# Tuning an antibody Fv against a Formosa lipocalin-like protein

The target was a lipocalin-like domain-containing protein from Formosa: MKHLFIILIAVICFSCNSDDDGARNTTFHTPTWIQGTWYVQGSTNLSGVKFTTDDFCEIESGTETCYKNIADQSNGYIFVDEDIISDTEYEFELEYEGEPGVEREVEFHFRKISETQMVSIEDGIERVTYTKQ

The starting binder was an antibody Fv: VH: DVQLQESGPSLVKPSQTLSLTCSVTGDSITNGDWSWIRKFPGNRLEYMGYVDKDGDTFYNPSLKSRISITRDTSKNQYYLDLNSVTTEDTATYYCANEAFDYWGQGTLVTVSA VL: DIVLTQSPATLSVTPGNSVSLSCRASQSVLDALHWYQQKSHESPRLLIKYADERLSGIPSRFSGSGSGTDFTLSINSVETEDFGMYFCQQDLVHPYTFGGGTKLEIK

Predicted starting complex, target first:
Amino acid sequence: MKHLFIILIAVICFSCNSDDDGARNTTFHTPTWIQGTWYVQGSTNLSGVKFTTDDFCEIESGTETCYKNIADQSNGYIFVDEDIISDTEYEFELEYEGEPGVEREVEFHFRKISETQMVSIEDGIERVTYTKQ
Amino acid sequence: DVQLQESGPSLVKPSQTLSLTCSVTGDSITNGDWSWIRKFPGNRLEYMGYVDKDGDTFYNPSLKSRISITRDTSKNQYYLDLNSVTTEDTATYYCANEAFDYWGQGTLVTVSA
Amino acid sequence: DIVLTQSPATLSVTPGNSVSLSCRASQSVLDALHWYQQKSHESPRLLIKYADERLSGIPSRFSGSGSGTDFTLSINSVETEDFGMYFCQQDLVHPYTFGGGTKLEIK
């Protein structure tokens, strides 16, 4: 699901928002089962994801991109909105400001299959199977 | 609807300051963020920086202390100053809004002795 | 800095055929990747924002896809007006950067 564009509303909401607007989360709270390095099943190109206690990284051709580090380099902060944290599922959104006053979201959703396998879920559909290293 | 137009000299001598003006019509420059971009010979584009709706700036670190972007809200204009230019600063200079859906026509600035 | 590598550098095509242009980022830019067309003696024109969102007035033969590090601009049934330079650009991480471009030219 794409995030809501609020160009004019974001300006008004910024002015009308409660005192908690500035306390947005920038840290992951990953469940223990997901922590580790996961490669796409059958991939010869070392593509995958990595989770630590408090960070999420994407791996492409062996190169890790970790979102705590990206937040330090972005024009604005990258915020984390965790929707499901459980023993079998982890679902979160990364949020950033694309255009002034316009917020973008990218969703990530993983479901545990076993101690060594999980699947990504997009729009309710299982997409990619990962194998834990 | 929104229009941007660059103006300034087309020839600047090395070690001088390159100064350009962007005139904006169709919207107030206090309503958004406004950028400078340049295109070198050979088709390389470089984002230079912006001034935001509050008058705060961001500059590409590659230009560091040489760049200044300012504005005059009463004239609805914003400006680029690039100090201590060399022939490597020869490029076509564009102004644009931050979403880059409105661009000026571009102005070629040649740095030559 | 995030390096955007566009390939191929030059693409020769007969009008009516379809093409795909690649942009690869040195690290994830989420969906903050945008595509521009620039014809000779013109300013860049934004075609696609956020990987796949075509701007109003852009012909439907243009489409974008991808996320993270691997992005594609597709042009179905290229028309003679489509020839020119194509650039990708990211604005997730400072400084914002552009790709080196792909020149689309007539075969």

Numbering runs sequentially along each chain, not by an antibody scheme. All structures and outcomes were computed rather than measured, so every effect on binding is a prediction.

The site combined a hydrophobic patch (target Tyr67, Ile70, Ile78, Leu94, Tyr96 and Val106) with charged strand residues (target Glu58, Glu60 and Arg104) and an acidic loop around target Glu97 to Pro100. At the start, light Leu30 and Leu92 lay on the patch, while light Asp31 and Glu53 formed salt bridges with target Arg104. Each round altered the best design so far, called the parent sequence.

In round 1, it would seem that light Leu92Phe/Tyr96Trp left predicted affinity higher. In CDR-L3, light Leu92 had touched target Ile78 and Tyr96, and the phenylalanine also reached target Tyr67 and Ile70. Light position 96 made no steady contact before or after. The pose shifted, and light Thr69 gained a hydrogen bond to target Glu60. Fuller coverage of the patch is a plausible cause, although the substitutions were not tested separately. Both were kept.

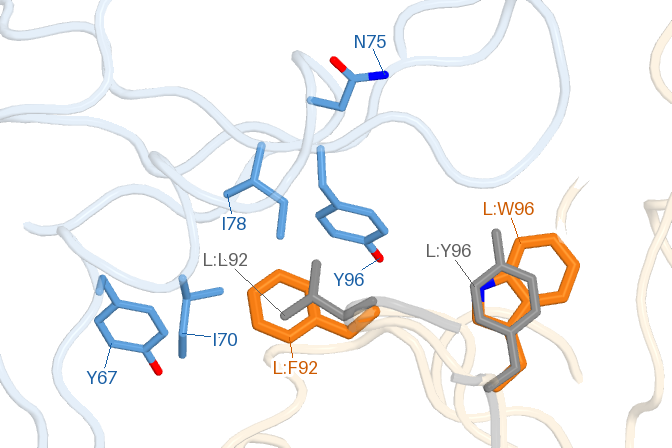
Light Leu92Phe/Tyr96Trp, with old side chains in gray, new ones in orange, and target Tyr67, Ile70, Asn75, Ile78 and Tyr96 in blue. The close-ups each come from a single predicted structure, whose polar contacts are dashed; the text follows the consensus of the predictions, so the two can differ.

In round 2, light Val93Asn greatly weakened predicted binding and was dropped. The valine had grazed target Ile70 and Ile78, and the asparagine grazed only the first. A polar amide may be costly beside hydrophobic side chains, but such faint contacts hardly explain the size of the loss.

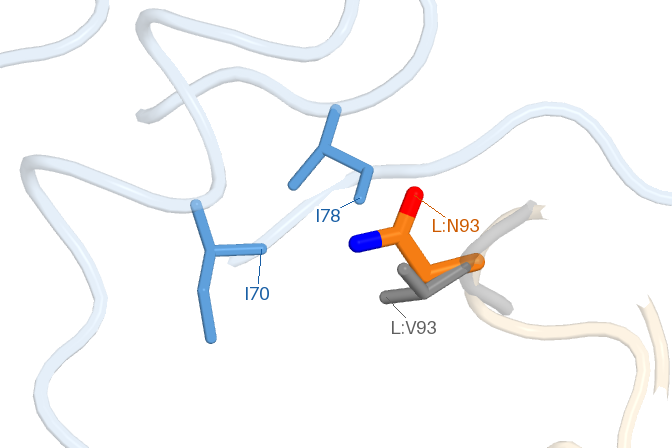
Light Val93Asn with target Ile70 and Ile78.

All told, the light Leu30Ile/Phe92Tyr variant of round 3 was predicted to bind far more weakly. Light Leu30, in CDR-L1, had rested against target Tyr67, Leu94, Tyr96 and Val106, sharing the patch with light Phe92. The variant could not be placed reliably on the target. Altered branching or an added hydroxyl may have spoiled a close fit, and neither was kept.

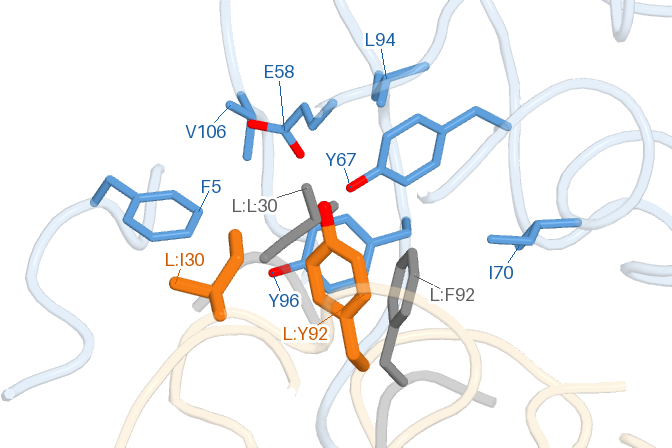
Light Leu30Ile/Phe92Tyr with target residues including Tyr67, Ile70, Leu94, Tyr96 and Val106.

With light His94Arg in place in round 4, the target was engaged far better in the model than by the parent sequence. This CDR-L3 histidine had no steady contact by then. The arginine lay against target Tyr77 and hydrogen-bonded to the backbone of target Glu97 and Gly98, so its reach and positive charge probably suited the acidic loop. Heavy Asp33 and light Asp91 also gained contacts with that loop, although light Tyr50 lost a hydrogen bond to it and heavy Glu98 came close to the like-charged target Glu99. The substitution was carried forward.

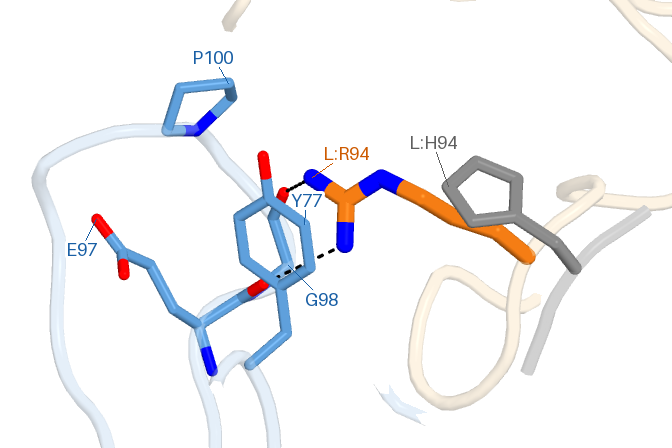
Light His94Arg with target Tyr77, Glu97, Gly98 and Pro100.

Heavy Glu98Gly/Ala99Ser, in round 5, appeared to raise predicted affinity. In CDR-H3, heavy Glu98 had pressed against target Glu99, whereas the glycine only brushed it, as did either residue at heavy position 99. Relief of charge repulsion is a reasonable guess, though heavy Asp33 now sat near the same glutamate and light Lys49 lost its salt bridge to it. Both substitutions joined the parent sequence.

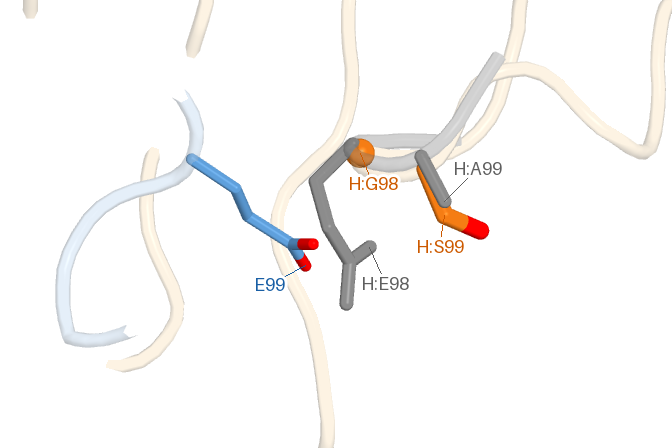
Heavy Glu98Gly/Ala99Ser with target Glu99, the old binder laid onto the new pose.

In round 6, light Tyr50Phe/Arg94Ala sharply weakened modelled binding. The CDR-L2 phenylalanine kept the tyrosine's contacts with target Tyr96 and Arg104 and added target Gly98, but the alanine kept none of the arginine's. The pose shifted, and heavy Tyr50 and light Asp91 lost their hold on the acidic loop. Release of that loop probably drove the loss, and the pair was discarded.

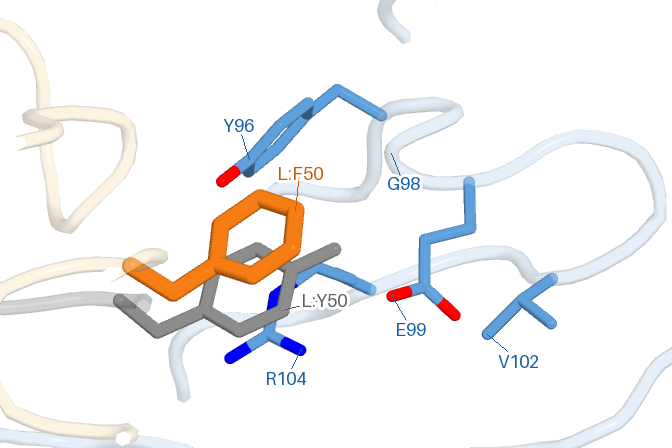
Light Tyr50Phe with target Tyr96, Gly98, Glu99, Val102 and Arg104.

Overall, the light Ser28Thr variant of round 7 was expected to bind more weakly, and it was set aside. Like the CDR-L1 serine, the threonine touched target Thr65 and Tyr67 and hydrogen-bonded to the latter. However, the backbone hydrogen bond to target Thr65 disappeared, perhaps because the extra methyl group nudged the loop.

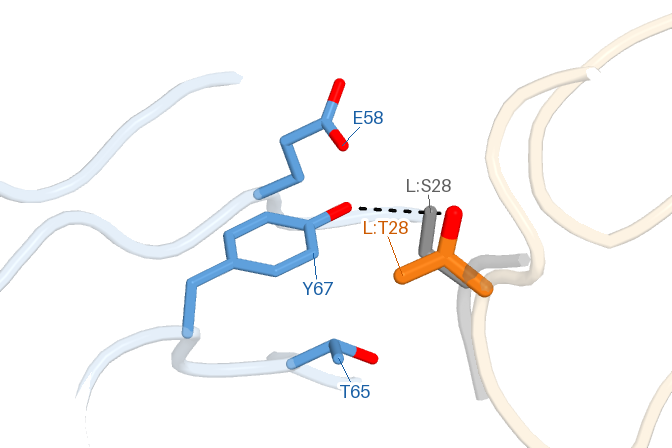
Light Ser28Thr with target Glu58, Thr65 and Tyr67.

With heavy Asn31Ile/light Val93Tyr in round 8, predicted engagement was worse than with the parent sequence. Heavy position 31, in CDR-H1, had no steady contact either way. The tyrosine settled onto target Ile70 and Ile78, which valine had only grazed, but light Ser28 lost its packing against target Tyr67. The bulky ring may have gained one contact at the expense of another. Neither substitution was retained.

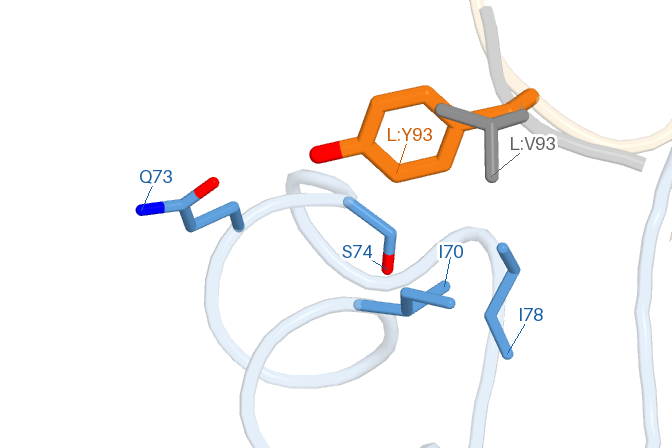
Light Val93Tyr with target Ile70, Gln73, Ser74 and Ile78.

In round 9, it would seem that heavy Gly98Ala/light Ser28Asp left computed affinity much lower. The alanine, like the glycine, only skimmed target Glu99. The aspartate preserved the serine's contacts but put a negative charge near target Glu58, while light Gln27 lost contact with target Thr65 and light Thr69 lost a backbone hydrogen bond to target Glu60. Repulsion at this acidic edge is the likelier explanation, and the pair was dropped.

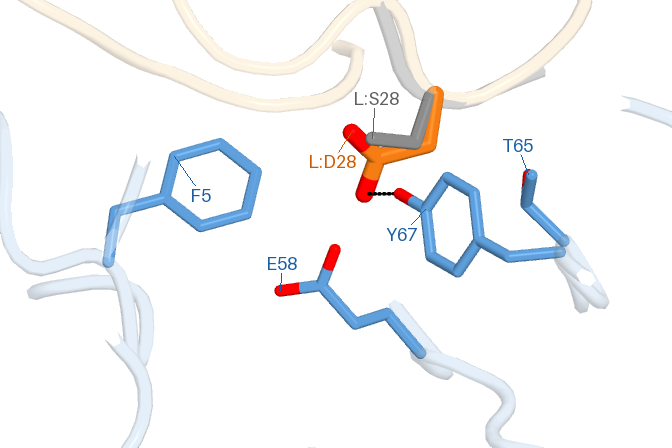
Light Ser28Asp with target residues including Glu58, Thr65 and Tyr67.

Light Phe92Tyr/Arg94Ser severely weakened predicted binding in round 10 and was rejected. The old side chains had held the hydrophobic patch and the acidic loop, respectively. With both replaced, no dependable pose emerged, so the loss could not be traced to particular contacts.

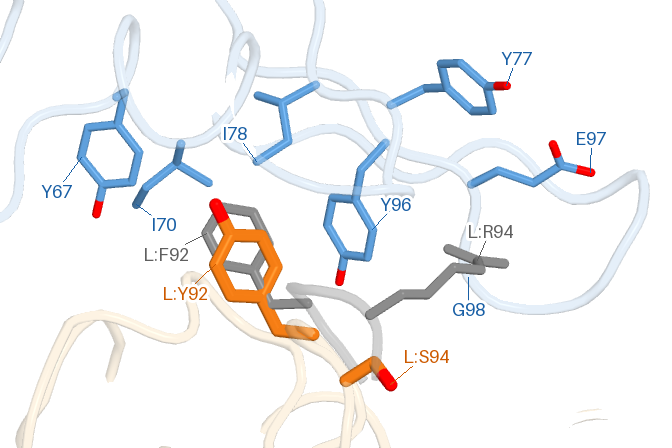
Light Phe92Tyr/Arg94Ser with target Tyr67, Ile70, Tyr77, Ile78, Tyr96, Glu97 and Gly98.

All told, the light Asp52Glu variant of round 11 bound about the same in the model. Neither acid made steady contact from this CDR-L2 position, so the extra length presumably had nothing to act on. The parent sequence stood.

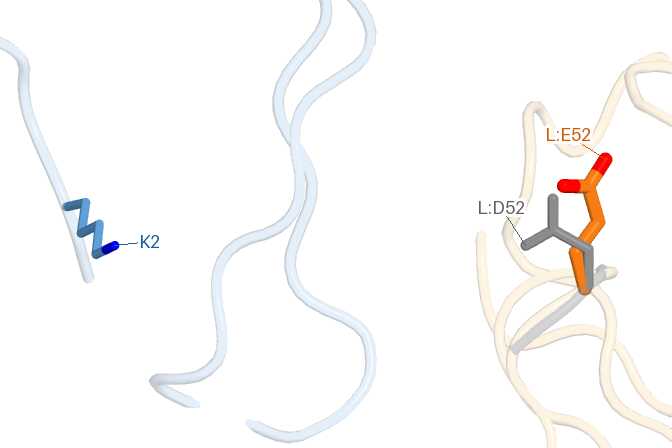
Light Asp52Glu with target Lys2.

With light Tyr50Phe/Asp91Val in place in round 12, the target was predicted to be engaged about as well as by the parent sequence, which was retained. The ring still lay on target Tyr96 and Arg104, and light position 91 still touched target Gly98. Light Lys49 and Arg94 gained salt bridges to target Glu99 and Glu97, respectively, while the arginine lost its hydrogen bond to target Gly98. Tolerance of light Tyr50Phe here suggests that light Arg94Ala did the damage in round 6.

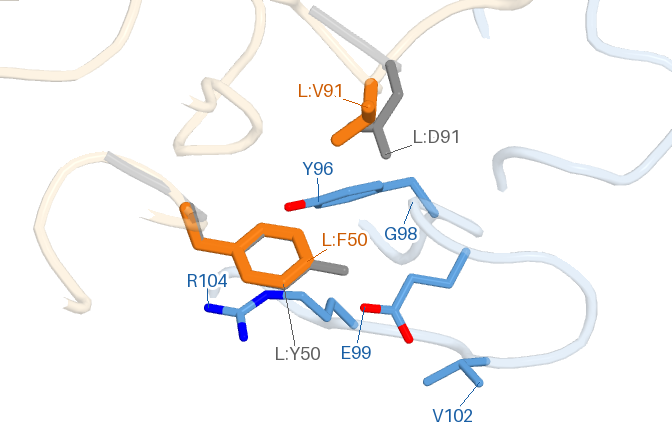
Light Tyr50Phe/Asp91Val with target Tyr96, Gly98, Glu99, Val102 and Arg104.

Heavy Asp33Pro/light Leu30Glu, in round 13, appeared to lower predicted affinity and was not kept. The CDR-H1 proline still touched target Glu99 and Pro100, without the aspartate's like charge. The glutamate hydrogen-bonded to target Tyr67, but gave up the leucine's packing on target Tyr67, Leu94 and Tyr96 and approached target Glu58. A charge on the hydrophobic patch probably outweighed any relief at the loop.

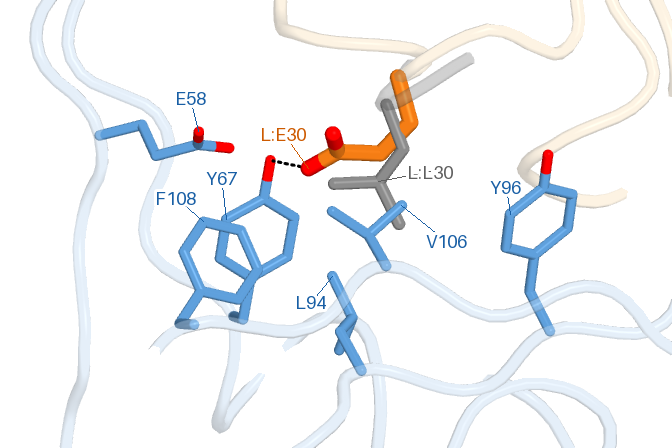
Light Leu30Glu with target Glu58, Tyr67, Leu94, Tyr96, Val106 and Phe108.

In round 14, light Ala32Asp/Phe92Tyr greatly weakened computed binding and was discarded. Light Ala32, in CDR-L1, and light Phe92 had both touched target Tyr96, and the variant had no trustworthy pose. Added polarity may have been unwelcome there. Every variant carrying light Phe92Tyr had fared this way, which casts suspicion on the hydroxyl, although each carried a second substitution.

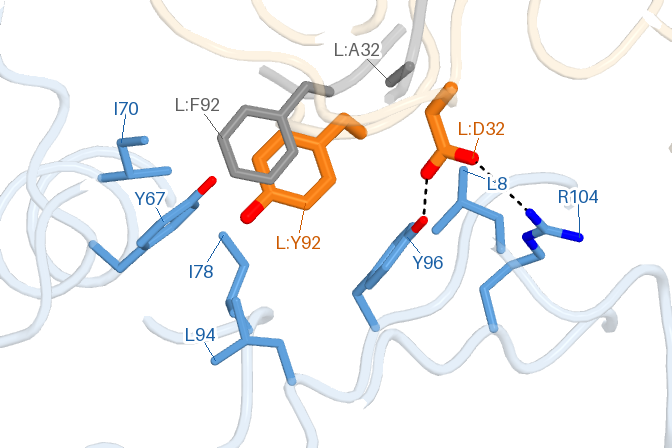
Light Ala32Asp/Phe92Tyr with target residues including Tyr67, Ile70, Ile78, Tyr96 and Arg104.

On balance, the light Ala32Gly/Asp91Ser variant of round 15 was expected to bind much as before, so the parent sequence stayed. The glycine traded packing on target Tyr96 for a backbone hydrogen bond, and the serine added a hydrogen bond to the backbone of target Gly98. Light Lys49 and Tyr50 gained contacts with target Glu99, but light Arg94 lost its hydrogen bonds to the loop backbone. The gains and losses may have cancelled.

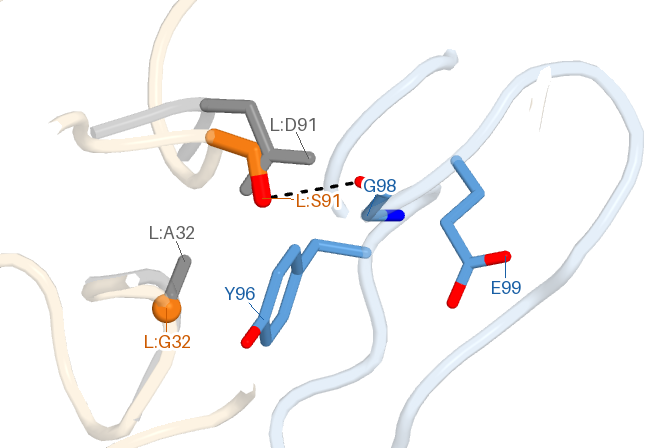
Light Ala32Gly/Asp91Ser with target Tyr96, Gly98 and Glu99.

With heavy Asp33Glu/light Tyr50Asn in round 16, modelled engagement was worse than with the parent sequence. The longer acid remained near target Glu99. The asparagine hydrogen-bonded to target Arg104 but lost the ring's contact with target Tyr96. Phenylalanine had preserved that contact, so an aromatic ring may be what counts here. The pair was dropped.

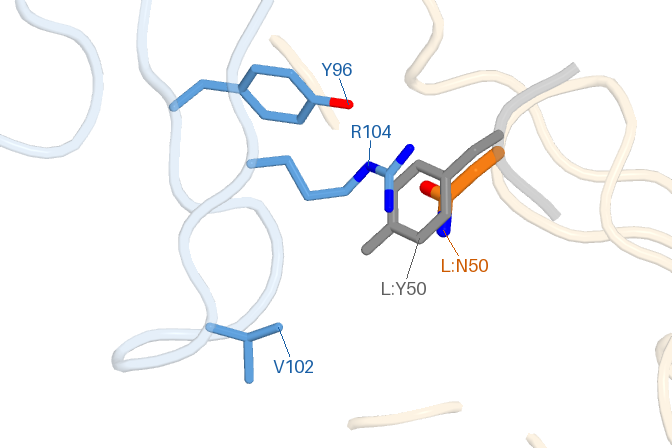
Light Tyr50Asn with target Tyr96, Val102 and Arg104.

In round 17, it would seem that heavy Asn31Asp left predicted affinity about where it was. Neither residue made steady contact with the target, which probably explains the indifference, and the substitution was not adopted.

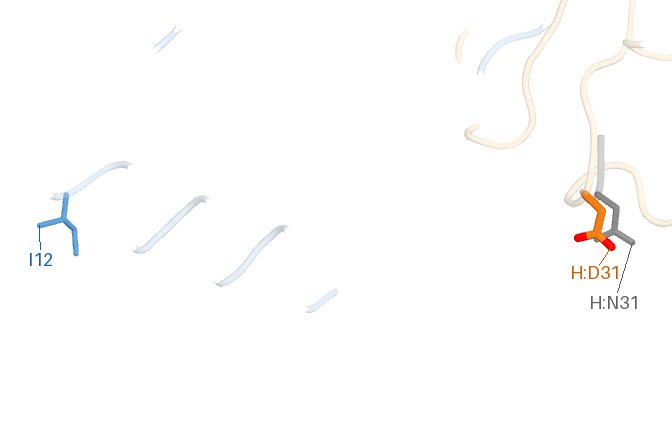
Heavy Asn31Asp with target Ile12.

The best design was therefore the one from round 5, carrying light Leu92Phe/His94Arg/Tyr96Trp and heavy Glu98Gly/Ala99Ser. It had a confidently modelled interface and was predicted to bind far better than the start.

Its sequence was: VH: DVQLQESGPSLVKPSQTLSLTCSVTGDSITNGDWSWIRKFPGNRLEYMGYVDKDGDTFYNPSLKSRISITRDTSKNQYYLDLNSVTTEDTATYYCANGSFDYWGQGTLVTVSA VL: DIVLTQSPATLSVTPGNSVSLSCRASQSVLDALHWYQQKSHESPRLLIKYADERLSGIPSRFSGSGSGTDFTLSINSVETEDFGMYFCQQDFVRPWTFGGGTKLEIK

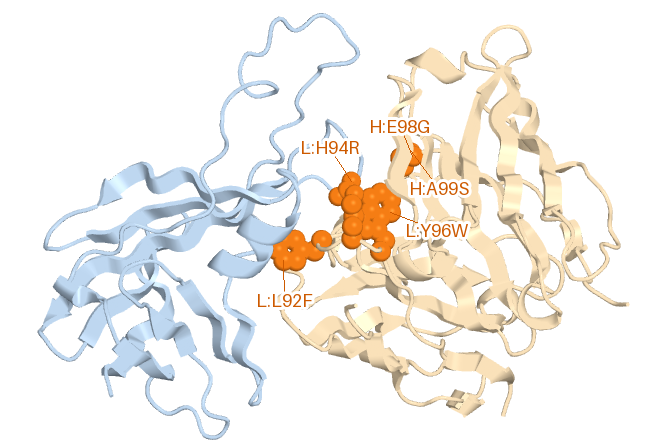
The final complex, with the target in pale blue, the binder in pale orange and side chains that differ from the start as orange spheres.

Against this target, the predictions favored a binder whose light chain holds both the hydrophobic patch and the acidic loop. On the patch, that meant nonpolar side chains, leucine at light 30 and phenylalanine at light 92, supported by a small residue at light 32, valine at light 93 and an aromatic ring at light 50. At the loop, they favored the long, positive arginine at light 94, the only gain isolated to one substitution, along with small uncharged residues at heavy 98 and 99. Light Ser28 supplied hydrogen bonds at the edge, and light Asp31 and Glu53 paired with target Arg104, though those two acids were never varied. Light 52 and 91 appeared more forgiving.

The predictions disfavored acids near target Glu58, threonine at light 28, asparagine at light 93, short replacements for light Arg94, and added charge or a hydroxyl on the patch. Several of these preferences came from paired substitutions, so they remain inferences about the individual positions.